# Designing an antibody Fv against a halobacterial Lrp/AsnC regulator

How can an antibody grip a patch of β-strands where greasy side chains, aromatic rings and charges sit close together? This site, on an Lrp/AsnC family transcriptional regulator from Halobacteria, posed that problem: a binder had to cover nonpolar surface while finding partners for the polar groups it buried.

Target: MVTAYVMIKANTANVKQLSDAIHGVDAVESCHIVAGDVDLIAKLTADNPDGILEVVGEELRGLEGVEETQTYLTMSEPAAT

Starting Fv: VH: QVQLVQSGAEVKKPGSSVKVSCKASGGTLRNSIVSWVRQAPGQGLEWMGWIIPLIDFINYAQKFQGRVIITADESSNTAYMELNSLKSEDTAVYYCAKDASDGEDPGVITFNHGLGIWGQGTMVTVSS VL: DIVLTQTPLSLPVSLGDQASISCRSSQSLLDSSGNSRLHWYLQKPGQSPKLLIYKASNRASGVPDRFSGSGSGTDFTLKISRVEAEDLGVYFCSQDRYWPTYTFGAGTKLELK

The predicted pose of the binder on its target:
């Protein structure tokens, strides 16, 4: 199980609608609007790093309104309790 | 207004650890980026890392990677910074700080105005 | 890595003087929205840092209008039109353009002659 954080720059005014579309992508655990330069942060979980990269490249970047993404893979898992 | 109140000063031996707390009142830390910054006596400001408690997203400055642990406890509205394997050069005032923007929406992470709210600082002295 | 270079490191003044402090970044701090993510802080003796200016030119709440910030990209200036006693201390610039990391300049000490 791998966790990743994907920072998303949008080129649409409908950021809430884009957030909902991102939530609909499998592997997306949550998606949050950011008040700042980055428009959204999505938290992803997958079985391995290749699964993360596939979701980002084939599903997230393919959504209408996604301009750019940047992915941060975590070296340590958050504590699950 | 949001306020950040830190735990009291500490005196530590080399090789030990310290854990500094940062409790928020008047608002929540959950959707904030909570940063830790230190200042050795007579020196400048040095960023150590941050946490976004809402999504448990943590980043460390490379200098501190492997020695620092940053956590948050949502139920107590408190962030923590633990520094391990202390050395005399770790003697400093340790600050927590966050963006001044209040997120009107608890699901919105604020990162827009620099570090507008600072704790009072915690002096950590490392001496034998 | 981003380097922020502040000049001067020490700025002796008399009360009532105009003061000018420079911060230069090794890389552009412009974001995609056209904002330069360069911030200014004042740390008075014995106190926590206080945000003065965010995104190059915006005064933080409660900051007097004698403080102004200017510049874009790599070169930034903080000006104080008439220095008052409460303005003495150390001024730091910082950047958060290359998130997730933050960088601080070394500081400029504003002090009486």
């Amino acid at each position: 199980m791998v966790t990743a954080y994907v920072m998303i720059k949008a080129n649409t005014a409908n950021v809430k609608q884009l957030s909902d579309a991102i939530h609909g992508v499998d592997a997306v655990e949550s998606c949050h609007i950011v008040a700042g330069d980055v428009d959204l942060i999505a938290k992803l979980t997958a079985d391995n790093p290749d699964g993360i990269l596939e979701v980002v490249g084939e599903e997230l970047r393919g959504l209408e309104g996604v301009e750019e993404t940047q992915t941060y893979l975590t070296m340590s898992e958050p504590a699950a309790t | 207004q949001v306020q950040l109140v830190q735990s009291g000063a500490e005196v530590k031996k080399p090789g030990s650890s310290v854990k500094v707390s940062c409790k928020a009142s008047g608002g929540t830390l959950r959707n904030s980026i909570v940063s830790w910054v230190r200042q050795a006596p007579g020196q400048g400001l040095e960023w150590m890392g941050w946490i976004i408690p809402l999504i448990d997203f943590i980043n460390y400055a490379q200098k501190f990677q492997g020695r620092v642990i940053i956590t948050a406890d949502e139920s107590s509205n408190t962030a923590y910074m633990e520094l391990n394997s202390l050395k005399s050069e770790d003697t400093a005032v340790y600050y927590c700080a966050k963006d001044a923007s209040d997120g009107e929406d608890p699901g919105v992470i604020t990162f827009n105005h620099g570090l507008g709210i600072w704790g009072q600082g915690t002096m950590v002295t490392v001496s034998s | 890595d981003i380097v922020l270079t502040q000049t001067p490191l020490s700025l002796p003044v008399s009360l009532g003087d105009q003061a000018s402090i420079s911060c230069r970044s090794s890389q552009s701090l412009l974001d995609s929205s056209g904002n330069s993510r360069l911030h200014w802080y004042l740390q008075k003796p014995g106190q926590s840092p206080k945000l003065l200016i965010y995104k190059a030119s915006n005064r933080a709440s409660g900051v007097p209008d004698r403080f102004s910030g200017s510049g874009s990209g790599t070169d930034f200036t903080l000006k104080i039109s008439r220095v008052e006693a409460e303005d003495l201390g150390v001024y730091f610039c910082s950047q958060d353009r290359y998130w997730p990391t933050y960088t601080f300049g070394a500081g400029t000490k504003l002090e009486l002659k």

All structures and binding changes here came from a prediction model, and none was measured. Numbering runs sequentially along each chain, with no antibody scheme applied. Binder residues are marked VH or VL, and unmarked residues belong to the target.

1. VH I55V + VH F57K + VL W99F. In CDR-H2, VH Ile55 lay against Tyr5 and His32, its backbone hydrogen-bonded to Tyr5 and Lys43, while VH Phe57 touched Tyr5 and Tyr72. VL Trp99, in CDR-L3, covered Met7 and Ile41. In silico, these swaps lowered affinity sharply. No reliable pose emerged. Shrinking two nonpolar side chains and putting a charge beside the tyrosines may have been too much.

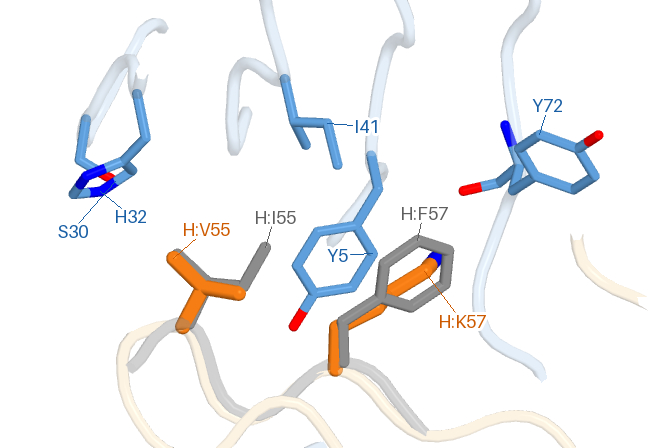
VH I55V + VH F57K overlaid on the earlier pose near Tyr5, His32 and Tyr72, with old side chains gray, new ones orange and target residues blue. Throughout, dashed lines are the polar contacts of just the one model drawn; the text goes by what most predictions agree on, which may be fewer bonds.

2. VH F57I + VH F111L + VL W99F. VH Phe57 spanned both tyrosines, VH Phe111 in CDR-H3 bonded backbone to backbone with Ala35, and VL Trp99 met Met7 and Ile41. Against the target, this mutant was predicted to perform worse than the best design so far. The pose shifted. VH Leu111 kept its bond and VL Phe99 gained one to Tyr72, but VH Ile57 no longer reached that ring. VH Ile55 and VH Asp56 lost their backbone bonds to Tyr5, suggesting a loosened CDR-H2.

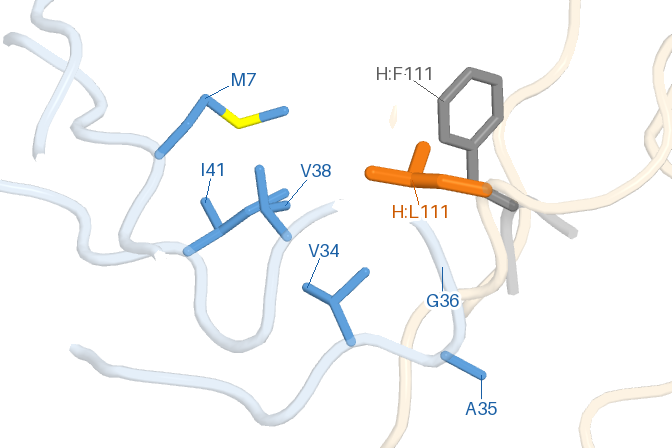
VH F111L near Met7, Val34, Ala35 and Ile41.

3. VH I55T + VH D56G + VL D31V. VH Ile55 and VH Asp56 both bonded to Tyr5 through their backbones, and VL Asp31, in CDR-L1, sat against the like-charged Asp37. The computed verdict was greatly reduced binding. The model could not place the mutant with confidence. A polar threonine and a flexible glycine may have cost more than easing the repulsion could repay.

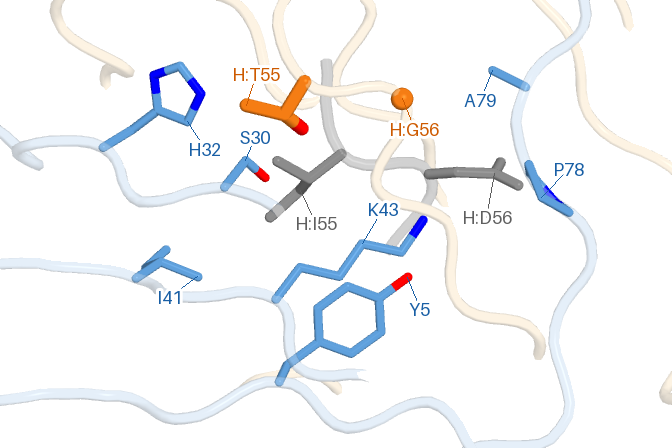
VH I55T + VH D56G near Tyr5, His32 and Lys43.

4. VH I109R + VH N112Q + VL S32K. The backbone of VH Ile109 paired with Ile33 and Ala35, VH Asn112 touched Ala35, and VL Ser32 hydrogen-bonded to Asp37. For the binder carrying these swaps, predicted association was strongly disfavored. There was no trustworthy pose to inspect, though arginine plausibly fitted poorly beside nonpolar Val34 and Ile41.

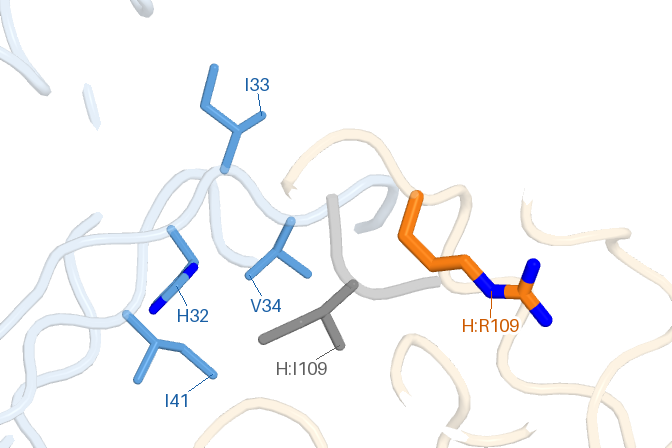
VH I109R overlaid on the earlier pose near His32, Ile33, Val34 and Ile41.

5. VH I55T + VH I109H + VL S32D. The two isoleucines supplied backbone bonds from CDR-H2 and CDR-H3, and VL Ser32 engaged Asp37. In silico, affinity fell steeply. The complex had no dependable arrangement. Both heavy-chain positions had become more polar, and the new aspartate may have repelled Asp37.

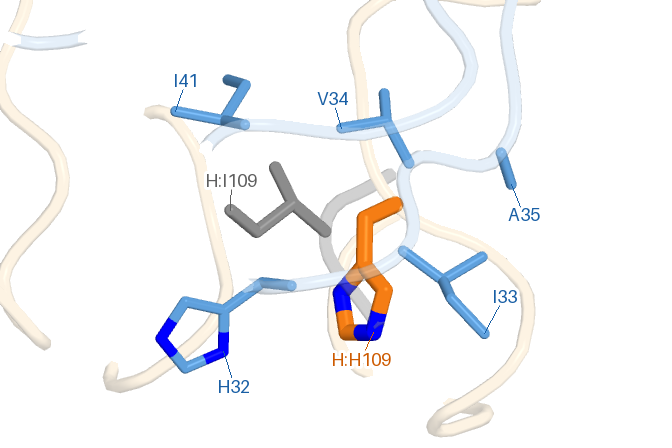
VH I109H overlaid on the earlier pose near His32, Ile33 and Ala35.

6. VH I52L + VH L54F + VH F57Y. Within CDR-H2, VH Ile52 grazed Ile41, VH Leu54 rested on His32, and VH Phe57 met the tyrosines. Against the target, the mutant performed far worse in the model. Its placement was uncertain, so no contacts explained the drop. Three shape changes in one short loop may have crowded it.

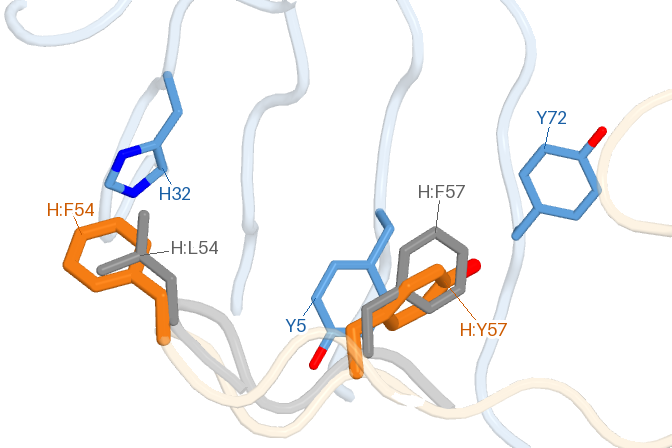
VH F57Y + VH L54F overlaid on the earlier pose near Tyr5, His32 and Tyr72.

7. VH F57Y + VL S32P. VH Phe57 leaned on Tyr5 and Tyr72, and VL Ser32 bonded to Asp37. The predicted verdict was much weaker binding. Again no convincing pose formed. The added hydroxyl might have lacked a partner, or proline might have distorted CDR-L1.

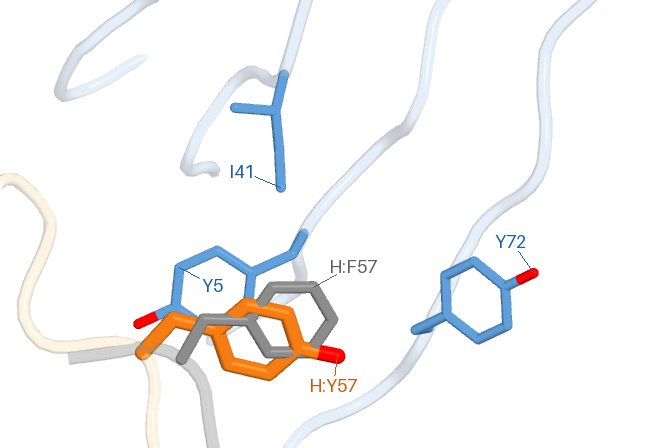
VH F57Y near Tyr5, Ile41 and Tyr72.

8. VH F57W + VH F111L. VH Phe57 touched the two tyrosines, while VH Phe111 held Ala35 through its backbone. For this binder, predicted association was favored over the best design so far, and both swaps were carried forward. VH Trp57 added Met7 and Ile41 to the tyrosine contacts, and VH Leu111 kept its bond while settling against Val34. Broader nonpolar coverage probably outweighed the loss of the VL Ser32 bond to Asp37, although neither swap could claim the gain alone.

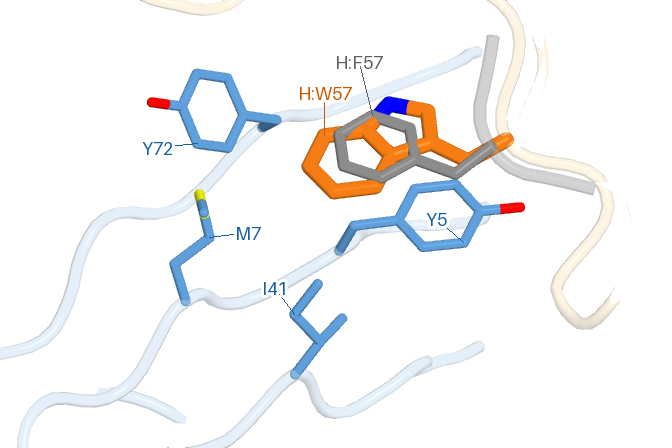
VH F57W near Tyr5, Met7, Ile41 and Tyr72.

9. VH I109W + VL P100I. VH Ile109 now touched His32 as well as pairing with Ile33 and Ala35, and VL Pro100 brushed Tyr72. In silico, these swaps cut affinity heavily. VH Trp109 reached Val34 and Ile41, and VL Ile100 pressed on Tyr72, but the backbone bond to Ile33 vanished. VH Val108 also left Ile33 and Val34. The bulky ring may have pried CDR-H3 off the strand.

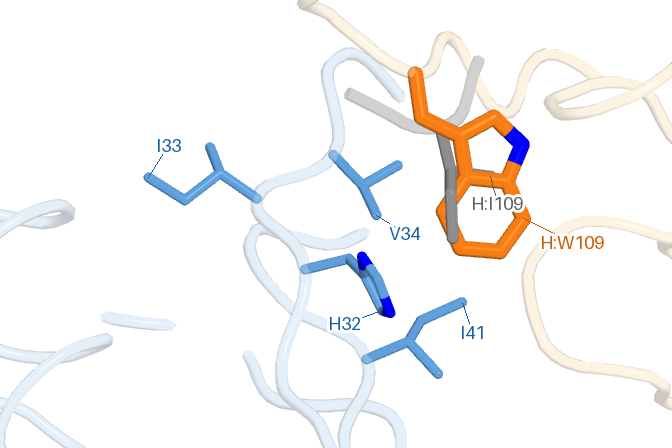
VH I109W near His32, Ile33, Val34 and Ile41.

10. VH D56Q + VH N112I + VL R37L. VH Asp56 bonded to Tyr5 through its backbone, VH Asn112 lay on Gly36, and VL Arg37 only skimmed the target's Asp37. Against the target, the mutant was predicted to outperform the best design so far, and all three swaps were kept. VH Gln56 preserved the bond, VH Ile112 grazed Ala35, and VL Leu37 made no steady contact. The benefit may have been indirect, since VH Ile109 gained Ile41 and VH His113 hydrogen-bonded to Asp37.

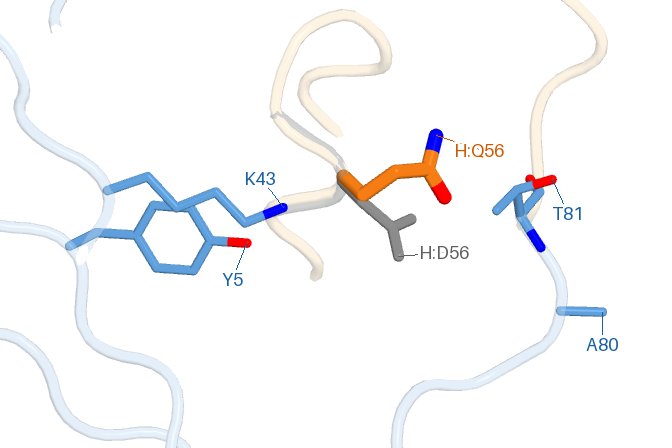
VH D56Q near Tyr5 and Lys43.

11. VH T110D + VH L111F. VH Thr110 made slight contact with Ala35, and VH Leu111 lay on Val34 while bonding to Ala35. The modelled verdict was reduced binding. VH Asp110 stayed marginal, and VH Phe111 kept the bond but traded Val34 for Met7. VL Ser32 lost a bond to Lys9, and VL Trp99 left Tyr72. Either the larger ring or the added charge could have unsettled the fit.

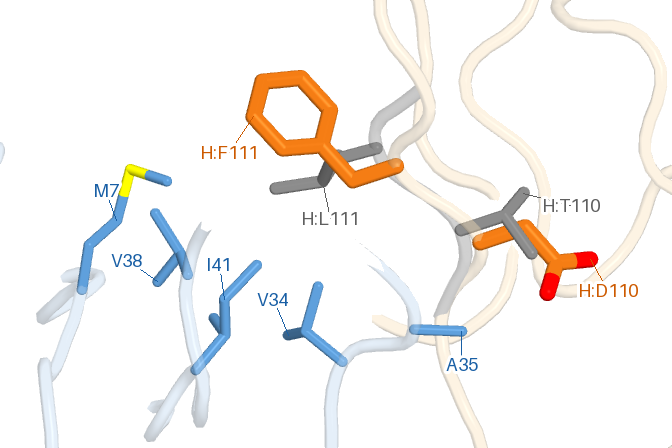
VH L111F + VH T110D near Met7, Val34 and Ala35.

12. VH Q56D + VH T110Y. VH Gln56 held Tyr5 by its backbone, and VH Thr110 hardly reached Ala35. For the binder carrying this pair, computed association was favored, making it the best design so far. The restored VH Asp56 made the same bond, VH Tyr110 packed against Ala35, and VH Ile55 picked up Ile41. Fuller packing was a plausible cause, though the two swaps were not separated.

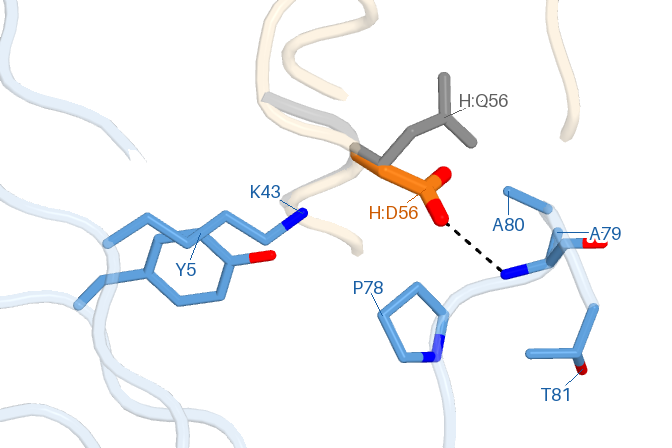
VH Q56D near Tyr5 and Lys43.

13. VH I55W + VH I109M. Both isoleucines touched His32 and Ile41 while making their backbone bonds. In silico, affinity dropped sharply. The binder moved: VH Trp55 hydrogen-bonded to His32 but gave up Tyr5 and Lys43, and VH Met109 lost the Ile33 bond. VH Asp56 also released Tyr5. Compact, branched side chains seemed better suited to seating both loops.

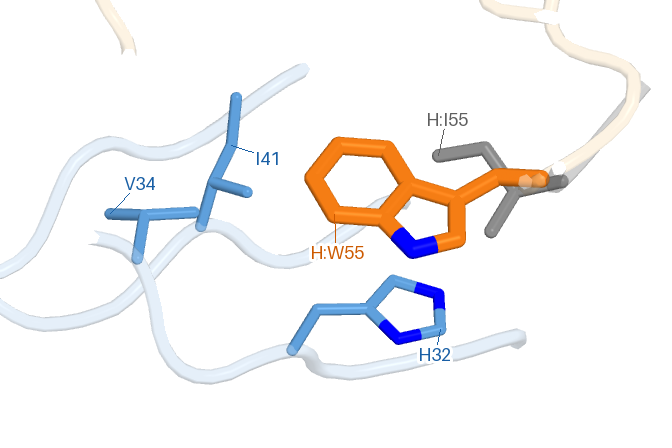
VH I55W near His32, Val34 and Ile41, with the old binder overlaid on the new pose.

14. VH W57I + VH G107D + VL W99F. VH Trp57 covered Tyr5, Met7 and Tyr72, VL Trp99 shared the last two, and VH Gly107 skirted His32 and Ile33. Against the target, predicted performance was far worse. VH Asp107 remained peripheral and VL Phe99 added Tyr5, but VH Ile57 lost Met7 and Tyr72. As in mutant 2, which shared VH Ile57 and VL Phe99, the CDR-H2 backbone let go of Tyr5. One or both of the replaced rings probably supported that arrangement.

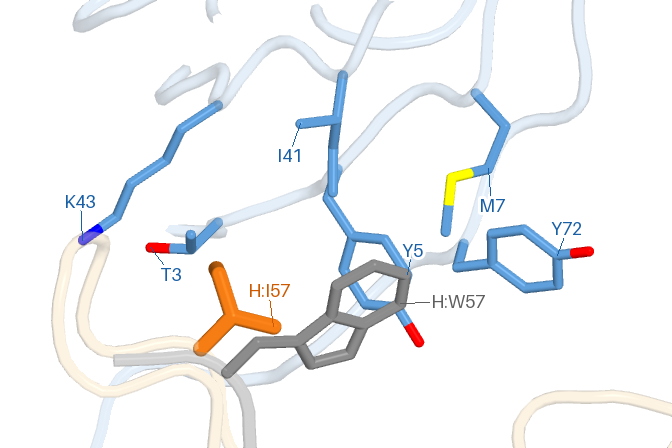
VH W57I near Tyr5, Met7, Lys43 and Tyr72.

15. VH G107I + VH V108Y + VL D31N. VH Gly107 grazed His32 and Ile33, VH Val108 ran along Ile33, Val34 and Ala35, and VL Asp31 faced Asp37. The predicted verdict was essentially unchanged binding, and the swaps were not kept. VH Ile107 gained packing on Ile33, VH Tyr108 lost Val34, and VL Asn31 removed the like-charge pairing. These effects may have been small or may have cancelled.

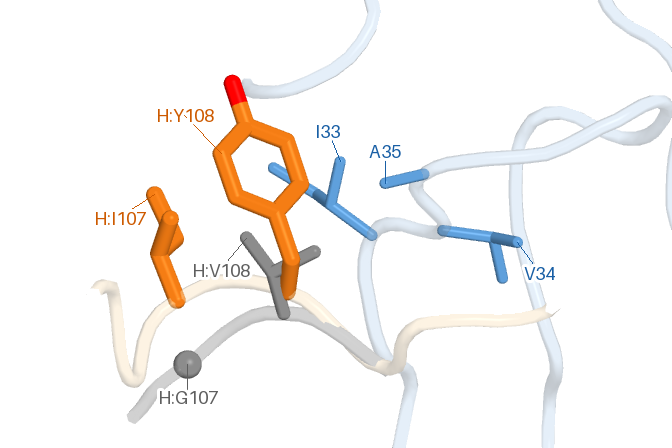
VH V108Y + VH G107I near Ile33, Val34 and Ala35.

16. VH I55Q + VH W57V + VH I109F. The isoleucines flanked His32 and Ile41, and VH Trp57 bridged Tyr5, Met7 and Tyr72. For this binder, modelled association was heavily disfavored. No credible pose remained, perhaps because three central contacts changed in polarity or size at once.

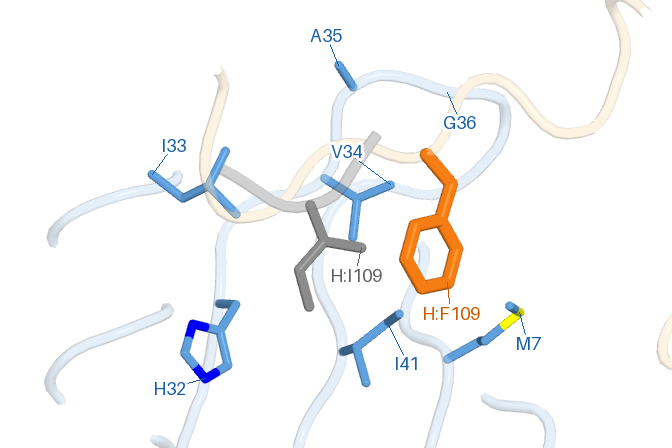
VH I109F overlaid on the earlier pose near His32, Ile33, Val34 and Ile41.

17. VH W57F + VH G107F. VH Trp57 sat on Tyr5, Met7 and Tyr72, and VH Gly107 lay at the fringe of His32 and Ile33. In silico, affinity stayed about the same, so the best design so far stood. VH Phe57 held both tyrosines and Ile41, VH Leu111 took up Met7, and VH Phe107 scarcely engaged. Either ring at VH position 57 apparently could serve in this setting.

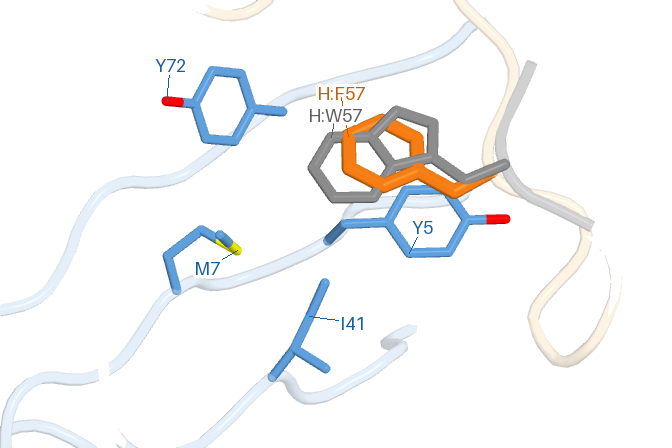
VH W57F near Tyr5, Met7, Ile41 and Tyr72.

18. VH D56Y + VH I109L + VL P100L. VH Asp56 bonded to Tyr5, VH Ile109 combined its strand pairing with packing on His32 and Ile41, and VL Pro100 touched Tyr72. Against the target, the mutant was predicted to perform worse. The backbone bonds survived and VL Leu100 still met Tyr72, but VH Leu109 lost His32 and Ile41. Isoleucine's branching may have mattered, though the other swaps could have contributed.

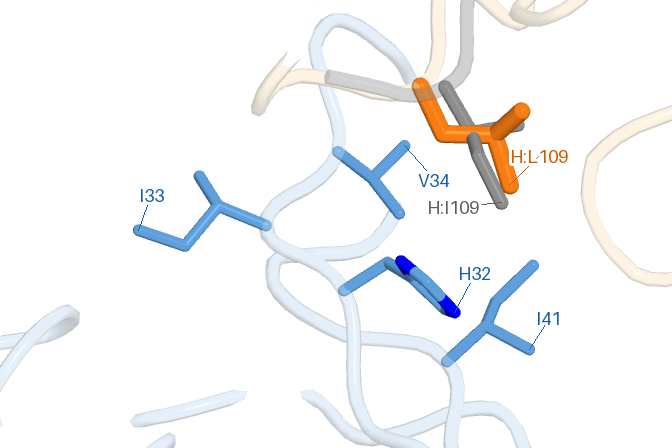
VH I109L near His32, Ile33, Val34 and Ile41.

The overall best was mutant 12, which differed from the start by VH F57W + VH T110Y + VH F111L + VH N112I + VL R37L. It was predicted to bind far better than the starting Fv, with a confidently modelled interface.

Final Fv: VH: QVQLVQSGAEVKKPGSSVKVSCKASGGTLRNSIVSWVRQAPGQGLEWMGWIIPLIDWINYAQKFQGRVIITADESSNTAYMELNSLKSEDTAVYYCAKDASDGEDPGVIYLIHGLGIWGQGTMVTVSS VL: DIVLTQTPLSLPVSLGDQASISCRSSQSLLDSSGNSLLHWYLQKPGQSPKLLIYKASNRASGVPDRFSGSGSGTDFTLKISRVEAEDLGVYFCSQDRYWPTYTFGAGTKLELK

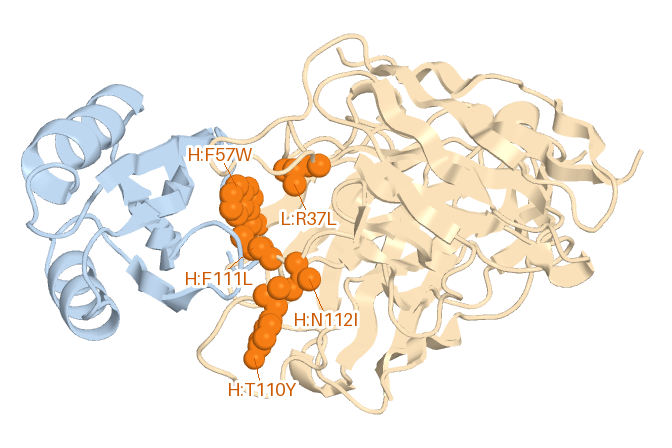
The final complex, with the target pale blue, the binder pale orange and side chains that differ from the start as orange spheres.

What did this target want? The predictions favored two sets of backbone hydrogen bonds surrounded by nonpolar packing. VH Ile55 and VH Asp56 held Tyr5, with the former also reaching Lys43, while VH Ile109 and VH Leu111 paired with the stretch from Ile33 to Ala35. Isoleucine was preferred at VH 55 and VH 109: every mutant replacing either fared worse, although always alongside other swaps.

Over Tyr5, Met7 and Tyr72, the model favored tryptophan or phenylalanine at VH 57, with VL Trp99 alongside. Along Val34 and Ala35, it favored the combination of VH Tyr110, VH Leu111 and VH Ile112. Polar partners completed the final interface, with VH His113 and VL Lys55 meeting Asp37 and VL Ser32 meeting Lys9. VH 56 accepted aspartate or glutamine, and VH 107 tolerated large nonpolar groups without evident gain.

The predictions argued against polar or bulky replacements for the two isoleucines, against aliphatic, charged or hydroxyl-bearing side chains at VH 57, and against extra packing bought at the expense of the backbone bonds.